# Fitting a nanobody to a thioesterase surface

A leucine lies on the surface of a thioesterase from a Candidatus Rokubacteria bacterium, offering a hydrophobic foothold among the charged side chains of its β-strands. The nanobody examined here is modelled over that spot.

Target sequence: MTEPSFPGLVPGLRGERKAMVTRSMATTHAGGSGVLMAAWMILEMELTAQDSTQRFLPEGYTTVGYEICVRHRRPTPVGESFVTRTELLEVDGRKLLFRVEAHNPRELIGEGTLRRTIVRQGRLG

Starting nanobody: QVQLVESGGGSVQAGGSLRLSCAASGSISNVLYVGWYRQAPGKQRELVAAILRSGRKGYADFVKGRFTISRDNAKNTVYLQMNSLKPEDTAVYYCKAVKRDERNPVRVEDYWGQGTQVTVSS

Backbone model:
């Protein structure tokens, strides 16, 4: 059996998600009412990358992350929105490289790259 | 730094052909992909075709086999051969190179050419 091909995965494929910062996504470590934790921003980036490619994979396949190179630059308070955007940069067999960015209404708040690999969700055990 | 110069645009009648060239100055050996994009008046810039560092190629659905992207590494140039042109292909065509910074891997930089006009008359 040969490995499946993924013809819909082309460079430039984009993803986008919008989220509102909730108290559960925030840290109050710096005082005040709270600001978005970097870990939640990164989660949204990973979800955006996963969603952007999922429909181009055969049944039973998904992607999983294995490298995160991301910098959180600016705070976003509870109650503000932010948008994560991804761009597929490279397809090397099962290995995918994404550009990721996040913006609040004023500015870029985070950026970097993610690596994800295509995996079979399992062969029924 | 990478500078990109597009050429080969012009006016043709429907059914005609054009070959666009994207010549790069500066180091392009480490780019992740080179893509052709187009923008018609009042529309967003959209991907037409891309060639990855590995040589793999991708095309937008509207291309439907009419266009071919290729790369000549000796000339540091990427081409877009456009056949069976239609009036809806009329747009400014841009070349983009995308590069990941080796020293700062969180940074991904886009380099755009200035564009070349393609006009297809019915």
């Amino acid at each position: 059996m040969t490995e499946p091909s993924f013809p819909g995965l082309v460079p430039g494929l984009r993803g986008e998600r919008k989220a509102m910062v909730t108290r559960s996504m925030a840290t109050t470590h710096a005082g005040g009412s709270g600001v978005l934790m970097a870990a939640w921003m990164i989660l949204e980036m990973e979800l955006t990358a996963q969603d952007s490619t999922q429909r181009f994979l055969p049944e039973g396949y998904t992607t999983v992350g294995y490298e995160i190179c991301v910098r959180h630059r600016r705070p976003t308070p509870v109650g503000e929105s932010f948008v994560t955007r991804t761009e597929l940069l490279e397809v090397d067999g099962r290995k995918l490289l994404f550009r990721v960015e996040a913006h609040n209404p004023r500015e870029l708040i985070g950026e970097g790259t993610l690596r994800r690999t295509i995996v079979r969700q399992g062969r029924l055990g | 730094q990478v500078q990109l110069v597009e050429s080969g645009g012009g006016s043709v009648q429907a059914g005609g052909s054009l070959r666009l060239s994207c010549a790069a100055s500066g180091s392009i050996s480490n780019v992740l992909y080179v893509g052709w994009y187009r923008q018609a008046p009042g529309k967003q810039r959209e991907l037409v075709a891309a060639i990855l560092r590995s040589g793999r190629k991708g095309y937008a659905d509207f291309v439907k086999g009419r266009f071919t992207i290729s790369r000549d590494n000796a000339k540091n140039t990427v081409y877009l051969q456009m056949n069976s042109l239609k009036p809806e292909d009329t747009a400014v065509y841009y070349c983009k190179a995308v590069k990941r910074d080796e020293r700062n891997p969180v940074r991904v930089e886009d380099y755009w050419g200035q564009g070349t006009q393609v006009t297809v008359s019915s």

Every structure and change in binding below is a computed estimate, presumably plausible but never measured. Numbering runs sequentially along each chain, not by an antibody scheme. Each candidate is made from, and compared with, the best design so far, called the reference. All mutations are in the binder.

The leucine is target L89, initially covered by binder L32 and Y33 from CDR1 and V108 from CDR3. CDR2 meets target P11, E90 and V91, while CDR3 extends across the strands bearing target C69, R99 and T113.

## CDR3 along the strands

The first candidate carries N104D, at an asparagine that only grazes target R71. Predicted binding is stronger, and this design becomes the reference. D104 forms a salt bridge with R71, and binder V106 gains packing against target R71 and E111. Aspartate has nearly the shape of asparagine, so the gain probably comes from placing a negative charge beside the arginine.

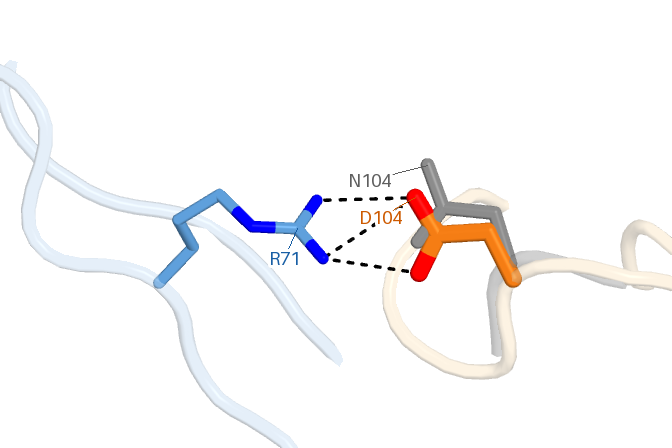
N104D beside target R71, with the old side chain in gray, the new one in orange and the target in blue. Throughout, dashed lines are the polar contacts of just the one model drawn; the discussion ignores those that don't recur across predictions.

V106A shortens a valine that rests on target C69, V70, R71, E111 and G112. Computed binding is essentially unchanged, and the reference stays. Alanine retains only the C69 contact, while binder R56 gains a hydrogen bond to the backbone of target F6. The valine's wider packing may be worth little, or the new bond may offset its loss.

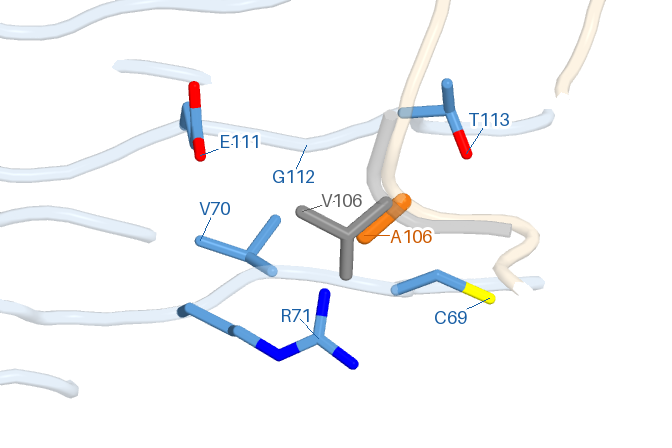
V106A with target C69, V70, R71, E111, G112 and T113.

V108L lengthens a side chain seated against target L89 and R99. Predicted binding is far weaker, and the mutation is set aside. The complex has no reliable modelled arrangement, so contacts cannot explain the result. Leucine may be hard to accommodate with the rest of the binder as it stands.

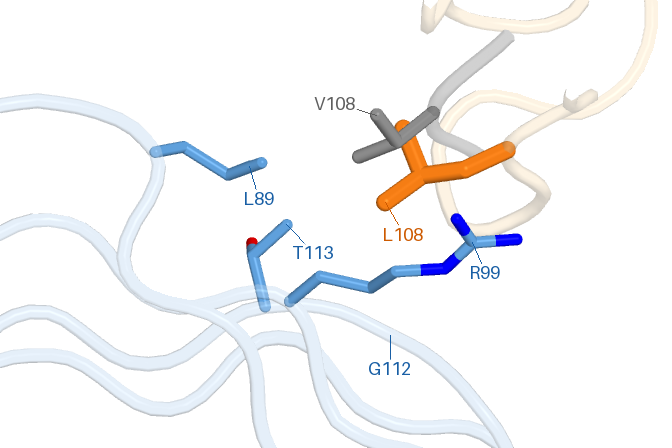
V108L with target L89, R99, G112 and T113.

## CDR1 and CDR3 across the sheet

Y33Q+V106A pairs the alanine substitution with replacement of a tyrosine that lies against target P11 and L89 and hydrogen-bonds to E87. The outgoing valine covers the patch around target C69. Computed binding goes up sharply, and both mutations enter the reference.

Q33 only brushes target P11, L88 and L89, and A106 touches C69. Binder R56 now hydrogen-bonds to the backbone of target F6 and L9, although some contacts disappear, including the salt bridge from binder K96 to target E87. Because V106A alone is neutral, Y33Q appears responsible, by itself or together with the alanine. Removing the bulky ring may let CDR2 settle against the target's N-terminal loop.

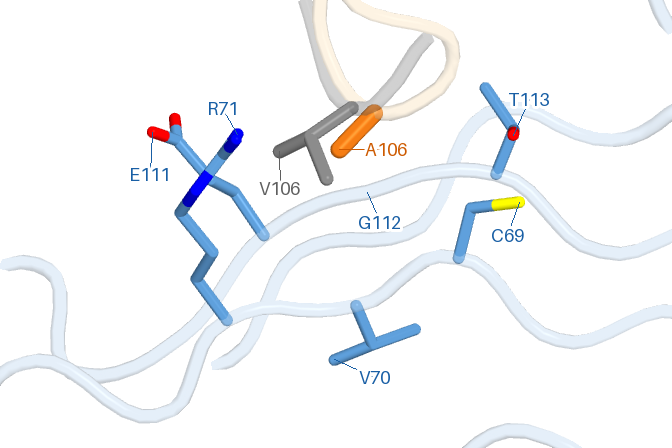
The V106A mutation of Y33Q+V106A, with target C69, V70, R71 and E111 to T113.

R100G removes an arginine that forms a salt bridge with target E67, lies on L97 and hydrogen-bonds to T113, though close to the positive R115. The change is predicted to destabilize the complex and is not kept. Glycine makes no lasting contact, so the lost interactions, and perhaps added loop flexibility, seem to outweigh any relief of repulsion.

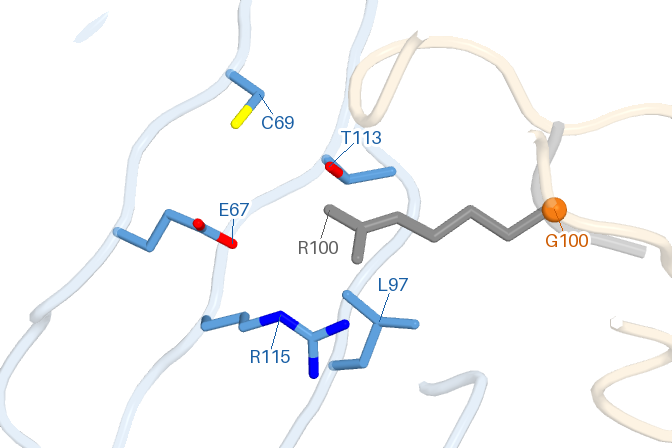
R100G with target E67, C69, L97, T113 and R115.

## CDR2 and the N-terminal loop

In L52G+D101N+E109Y, only the leucine starts with steady contacts, against target P11, E90 and V91. Computed binding goes down, leaving the reference in place. G52 skims target P11, N101 stays unengaged, and Y109 just reaches target R99. Lost leucine packing is a plausible cost, despite new contacts from binder Q33 and R56 to P11, but the mutations cannot be separated.

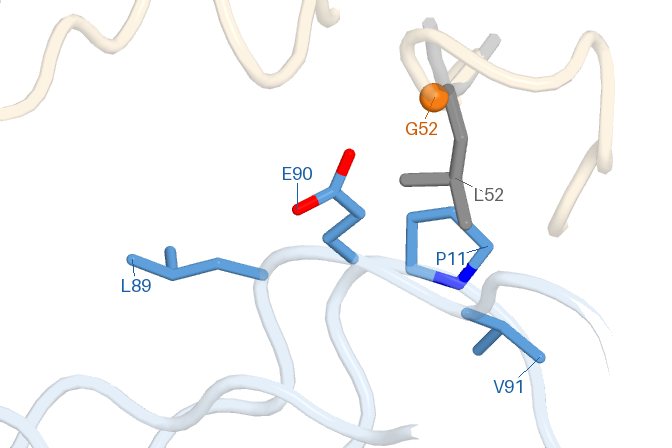
L52G with target P11, L89, E90 and V91.

Q33H+R56S+G58Q alters the glutamine near target L89, a glycine lightly touching target V10 and P11, and an arginine that bonds to the backbone of target S5, F6 and L9 while resting on V91. Predicted binding is much weaker, and the candidate is dropped. H33 contacts P11 and L89 and bonds to the L89 backbone, and Q58 lies against V10 and P11. However, S56 holds nothing, and binder A50, L52 and V98 each lose packing. The new contacts apparently fail to repay these losses.

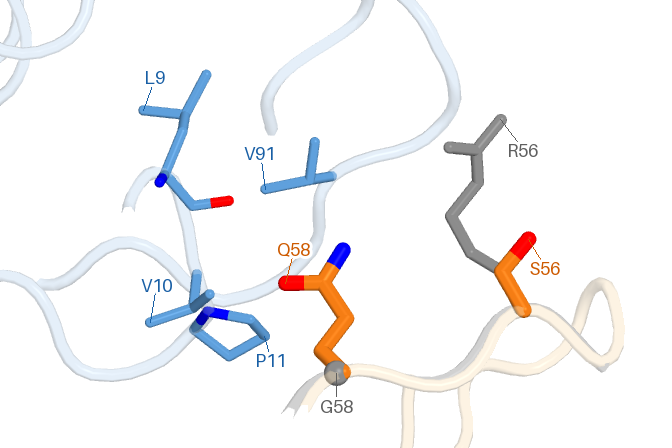
R56S and G58Q with target L9, V10, P11 and V91, the old binder overlaid on the new pose.

## Around L89 and its charged neighbors

V98Q+R100G+D104A replaces a valine on target L89, the arginine paired with target E67 and the aspartate paired with target R71. The combination is predicted to destabilize the complex greatly and is discarded. No dependable pose emerges. Removing salt bridges while putting a polar group against a leucine could be costly on both counts.

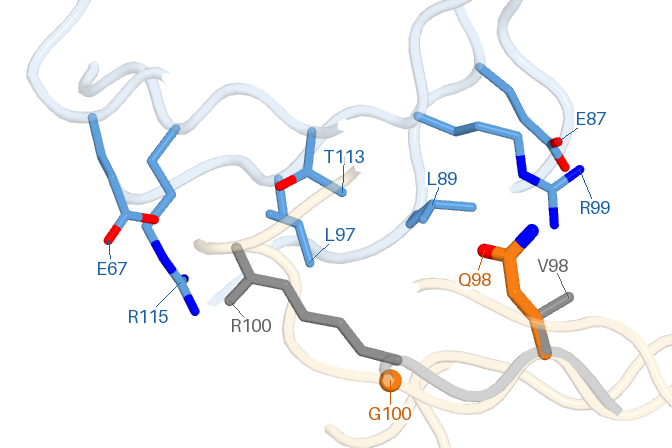
R100G and V98Q overlaid on the earlier pose, with target E67, L89, L97 and T113.

V108L is next applied to the current reference, where the valine contacts target L89. Computed binding goes down steeply, and the valine stays. L108 lies on target R99 and T113 instead of L89. Binder L32 also leaves L89, and binder A50 and L52 leave target P11. Despite gains elsewhere, such as a salt bridge from binder D104 to target R73, the longer side chain in this setting seems to lever the binder off its hydrophobic contacts.

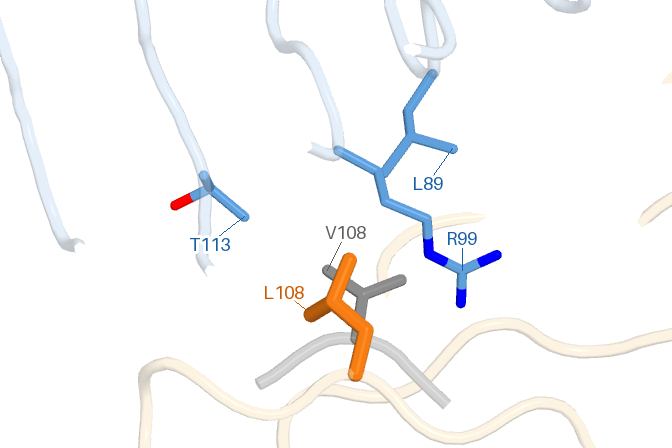
V108L with target L89, R99 and T113.

D110Q neutralizes an aspartate that forms a salt bridge with target R99. Much weaker predicted binding rules the candidate out. The binder can no longer be placed with confidence, which suggests that this charge pair helps position CDR3.

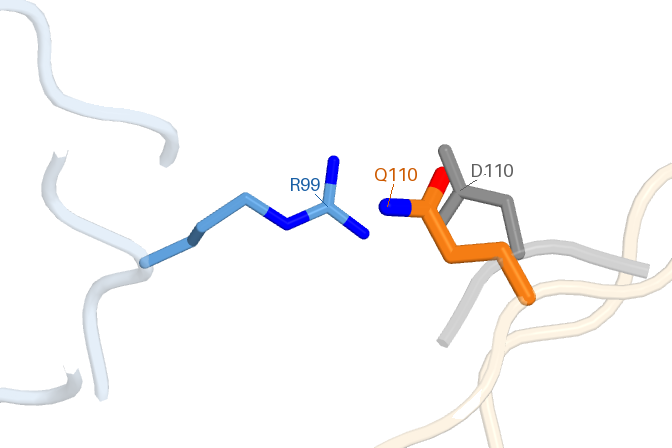
D110Q overlaid on the earlier pose, beside target R99.

G58E+V98L+D110E enlarges the glycine near target V10 and P11, the valine on target L89 and the aspartate facing target R99. Computed binding falls a long way, and none of the mutations is retained. The pose is too uncertain to read. Since position 110 keeps its charge and position 98 stays hydrophobic, added bulk or the new acid beside a nonpolar loop may be at fault.

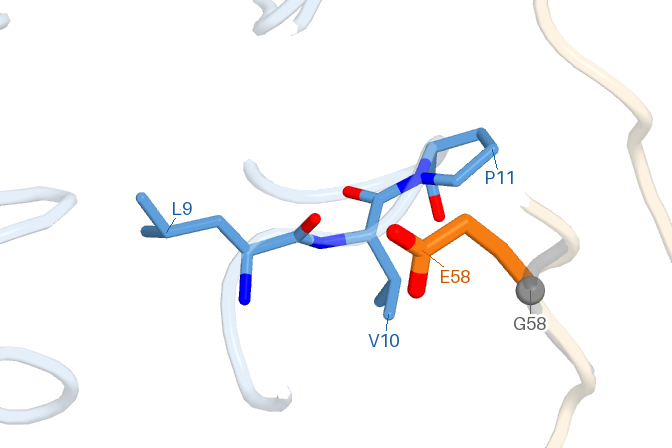
G58E overlaid on the earlier pose, with target L9, V10 and P11.

L32V+V108L shortens one side chain on target L89 and lengthens another. This exchange is predicted to destabilize the complex severely, so the reference stands. There is no trustworthy geometry to inspect, but trimming position 32 is evidently not enough to accommodate L108.

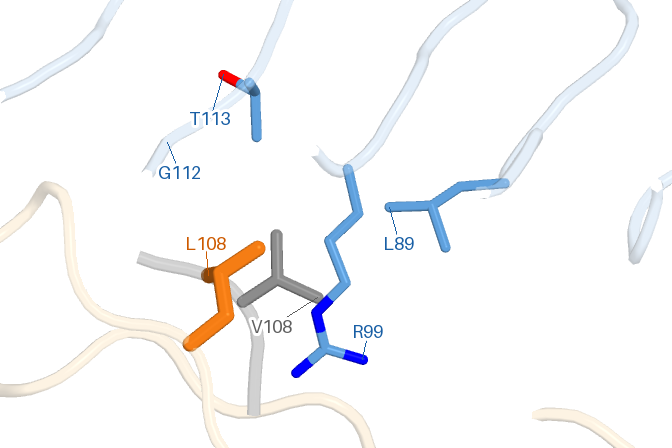
The V108L mutation of L32V+V108L, with target L89, R99, G112 and T113.

R53T+R100L+D110G removes the binder's salt-bridge partners for target E90, E67 and R99, respectively. Predicted binding is far weaker, and the candidate goes no further. It finds no well-defined position on the target. That fits the earlier single-mutation losses at positions 100 and 110, while leaving the role of R53T unresolved.

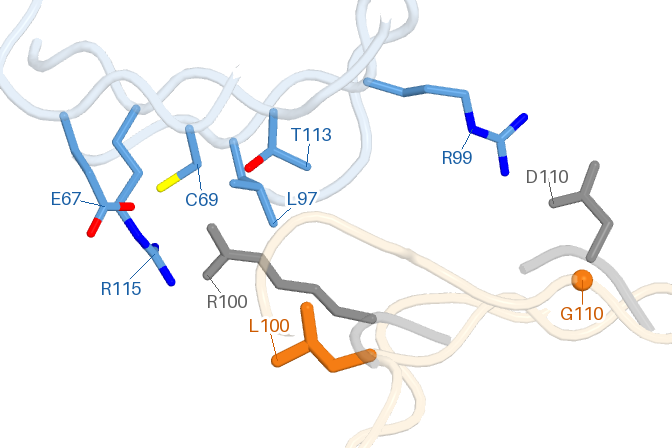
R100L and D110G overlaid on the earlier pose, with target E67, L97, R99 and T113.

## The V91 edge and the adjoining sheet

L52Q+R100Y+A106E changes the leucine on target P11, E90 and V91, the arginine spanning target E67, L97 and T113, and the alanine on target C69. Computed binding holds about level, and the reference is unchanged.

Q52 keeps contact with P11 and E90 and hydrogen-bonds to the V91 backbone. Y100 covers L97 and T113 without a salt bridge. E106 pairs with target R71, while binder D104 loses that pairing. These look like offsetting trades, and they suggest that a large side chain other than arginine can serve at position 100, at least in this combination.

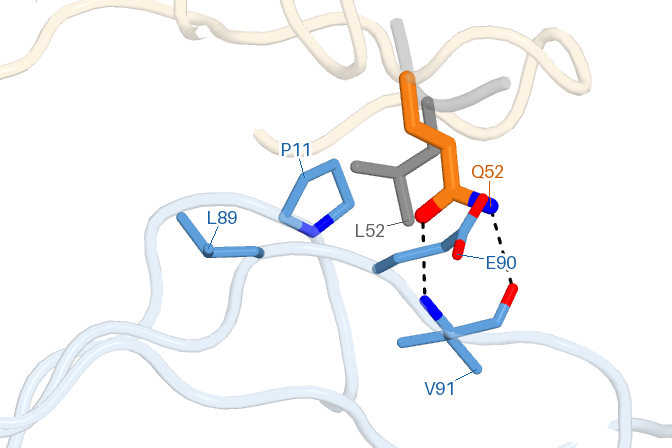
L52Q with target P11, L89, E90 and V91.

L32V+Q33I+V108L remodels the group around target L89, where L32 and V108 sit firmly and Q33 lightly. Computed binding drops heavily, and the set is rejected. With no credible pose, the cause is unclear, but a hydrophobic, branched residue at position 33 does not rescue L32V+V108L.

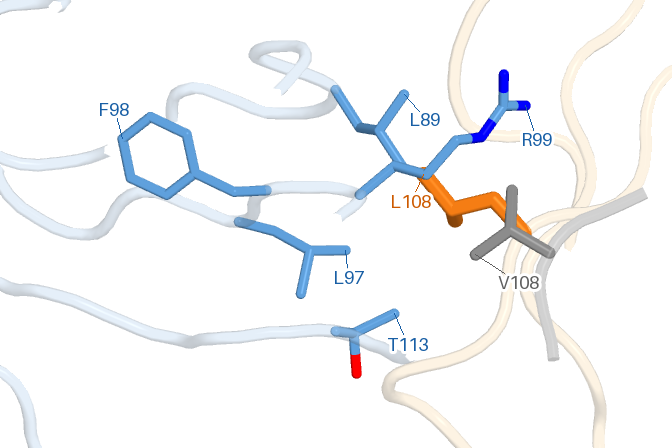
V108L overlaid on the earlier pose, with target L89, L97, F98, R99 and T113.

R56Y replaces the arginine that rests on target V91 and bonds to the backbone of S5, F6 and L9. The mutation is predicted to destabilize the complex greatly, so arginine remains. Tyrosine lies against L9 and V91 but makes none of those hydrogen bonds. The loop's backbone carbonyls probably suit arginine's flexible reach and spread of donors, for which ring packing is a poor substitute.

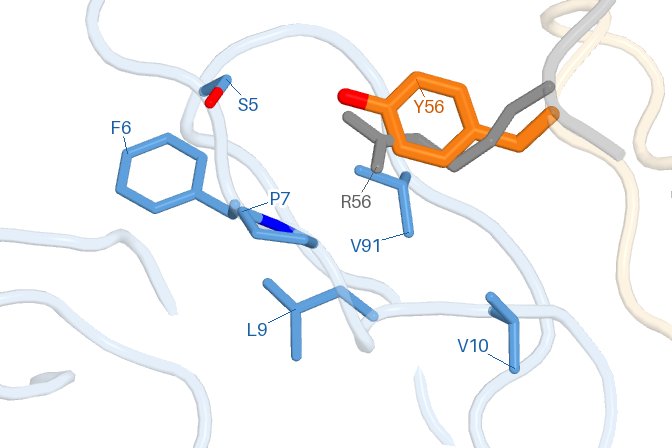
R56Y with target S5, F6, P7, L9, V10 and V91.

R100T+V108L shortens the arginine that reaches target E67, L97 and T113 and extends the valine on target L89. Predicted binding is much weaker, and neither mutation is adopted. The binder's placement is unresolved, though threonine would presumably cover less of the sheet, and V108L alone is already unfavorable in this reference.

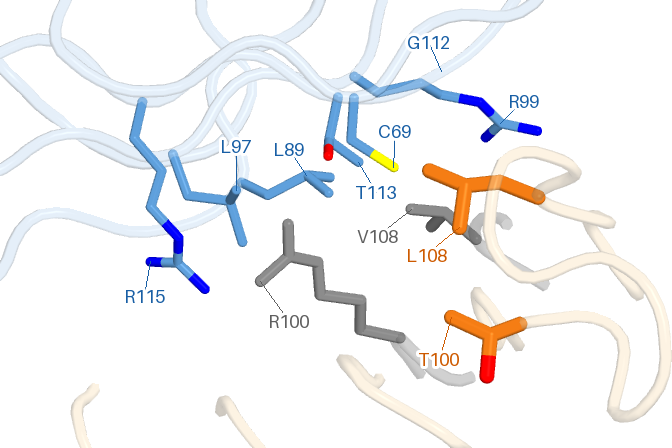
V108L and R100T with target L89, L97, R99, T113 and R115.

L32V+L52G+V108L changes the leucine and valine on target L89 and removes the CDR2 side chain lying on target P11, E90 and V91. Computed binding goes up, and the candidate becomes the reference.

V32 contacts target L89 and L97, and L108 now reaches R99 and T113 while keeping hold of L89. G52 makes only glancing contact, but the backbones of binder R53 and S54 hydrogen-bond to target E90, replacing the R53 salt bridge. L52G is the only difference from the strongly unfavorable L32V+V108L, so it accounts for the reversal in this setting. Glycine may let CDR2 draw closer, allowing a seating in which L108 fits. The benefit seems conditional, since L52G+D101N+E109Y weakens predicted binding.

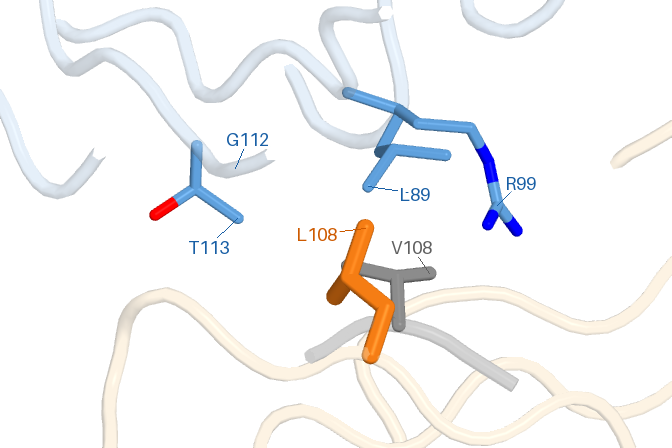
The V108L mutation of L32V+L52G+V108L, with target L89, R99, G112 and T113.

## The whole interface

The best design carries L32V+Y33Q+L52G+N104D+V106A+V108L. Its predicted binding is far stronger than that of the starting nanobody, and its interface is modelled with confidence.

Final sequence: QVQLVESGGGSVQAGGSLRLSCAASGSISNVVQVGWYRQAPGKQRELVAAIGRSGRKGYADFVKGRFTISRDNAKNTVYLQMNSLKPEDTAVYYCKAVKRDERDPARLEDYWGQGTQVTVSS

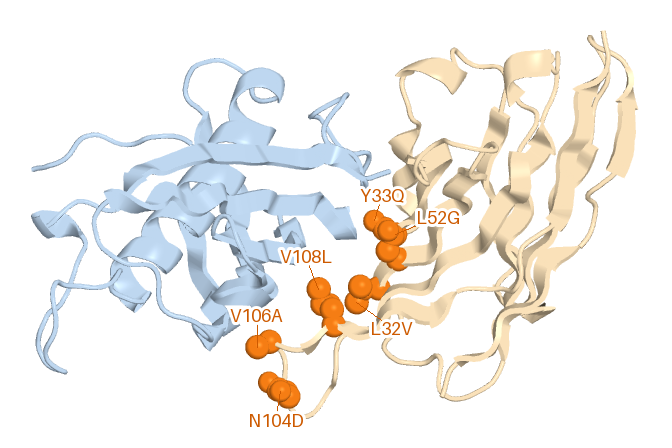
The final complex, with the target in pale blue, the binder in pale orange and side chains that differ from the start as orange spheres.

The predictions favor a closely fitted cover over target L89, built from aliphatic side chains at binder positions 32, 98 and 108. At position 33 they prefer glutamine, which in the final design bonds to the L89 backbone, to the original tyrosine. Size has to be judged jointly: L108 is favorable only alongside both V32 and G52, and every other candidate containing it fares much worse.

Around this center, the predictions favor specific polar partners. Binder R56 holds the backbone of the target's N-terminal loop, the CDR2 backbone meets target E90, and binder D104 and D110 pair with target R71 and R99. Position 100 suits a large side chain reaching target L97 and T113, with arginine also engaging E67, while alanine suffices at position 106. The changes to avoid, on these predictions, are replacing R56, neutralizing D110, shrinking position 100, and adding bulk over target L89 without making room elsewhere.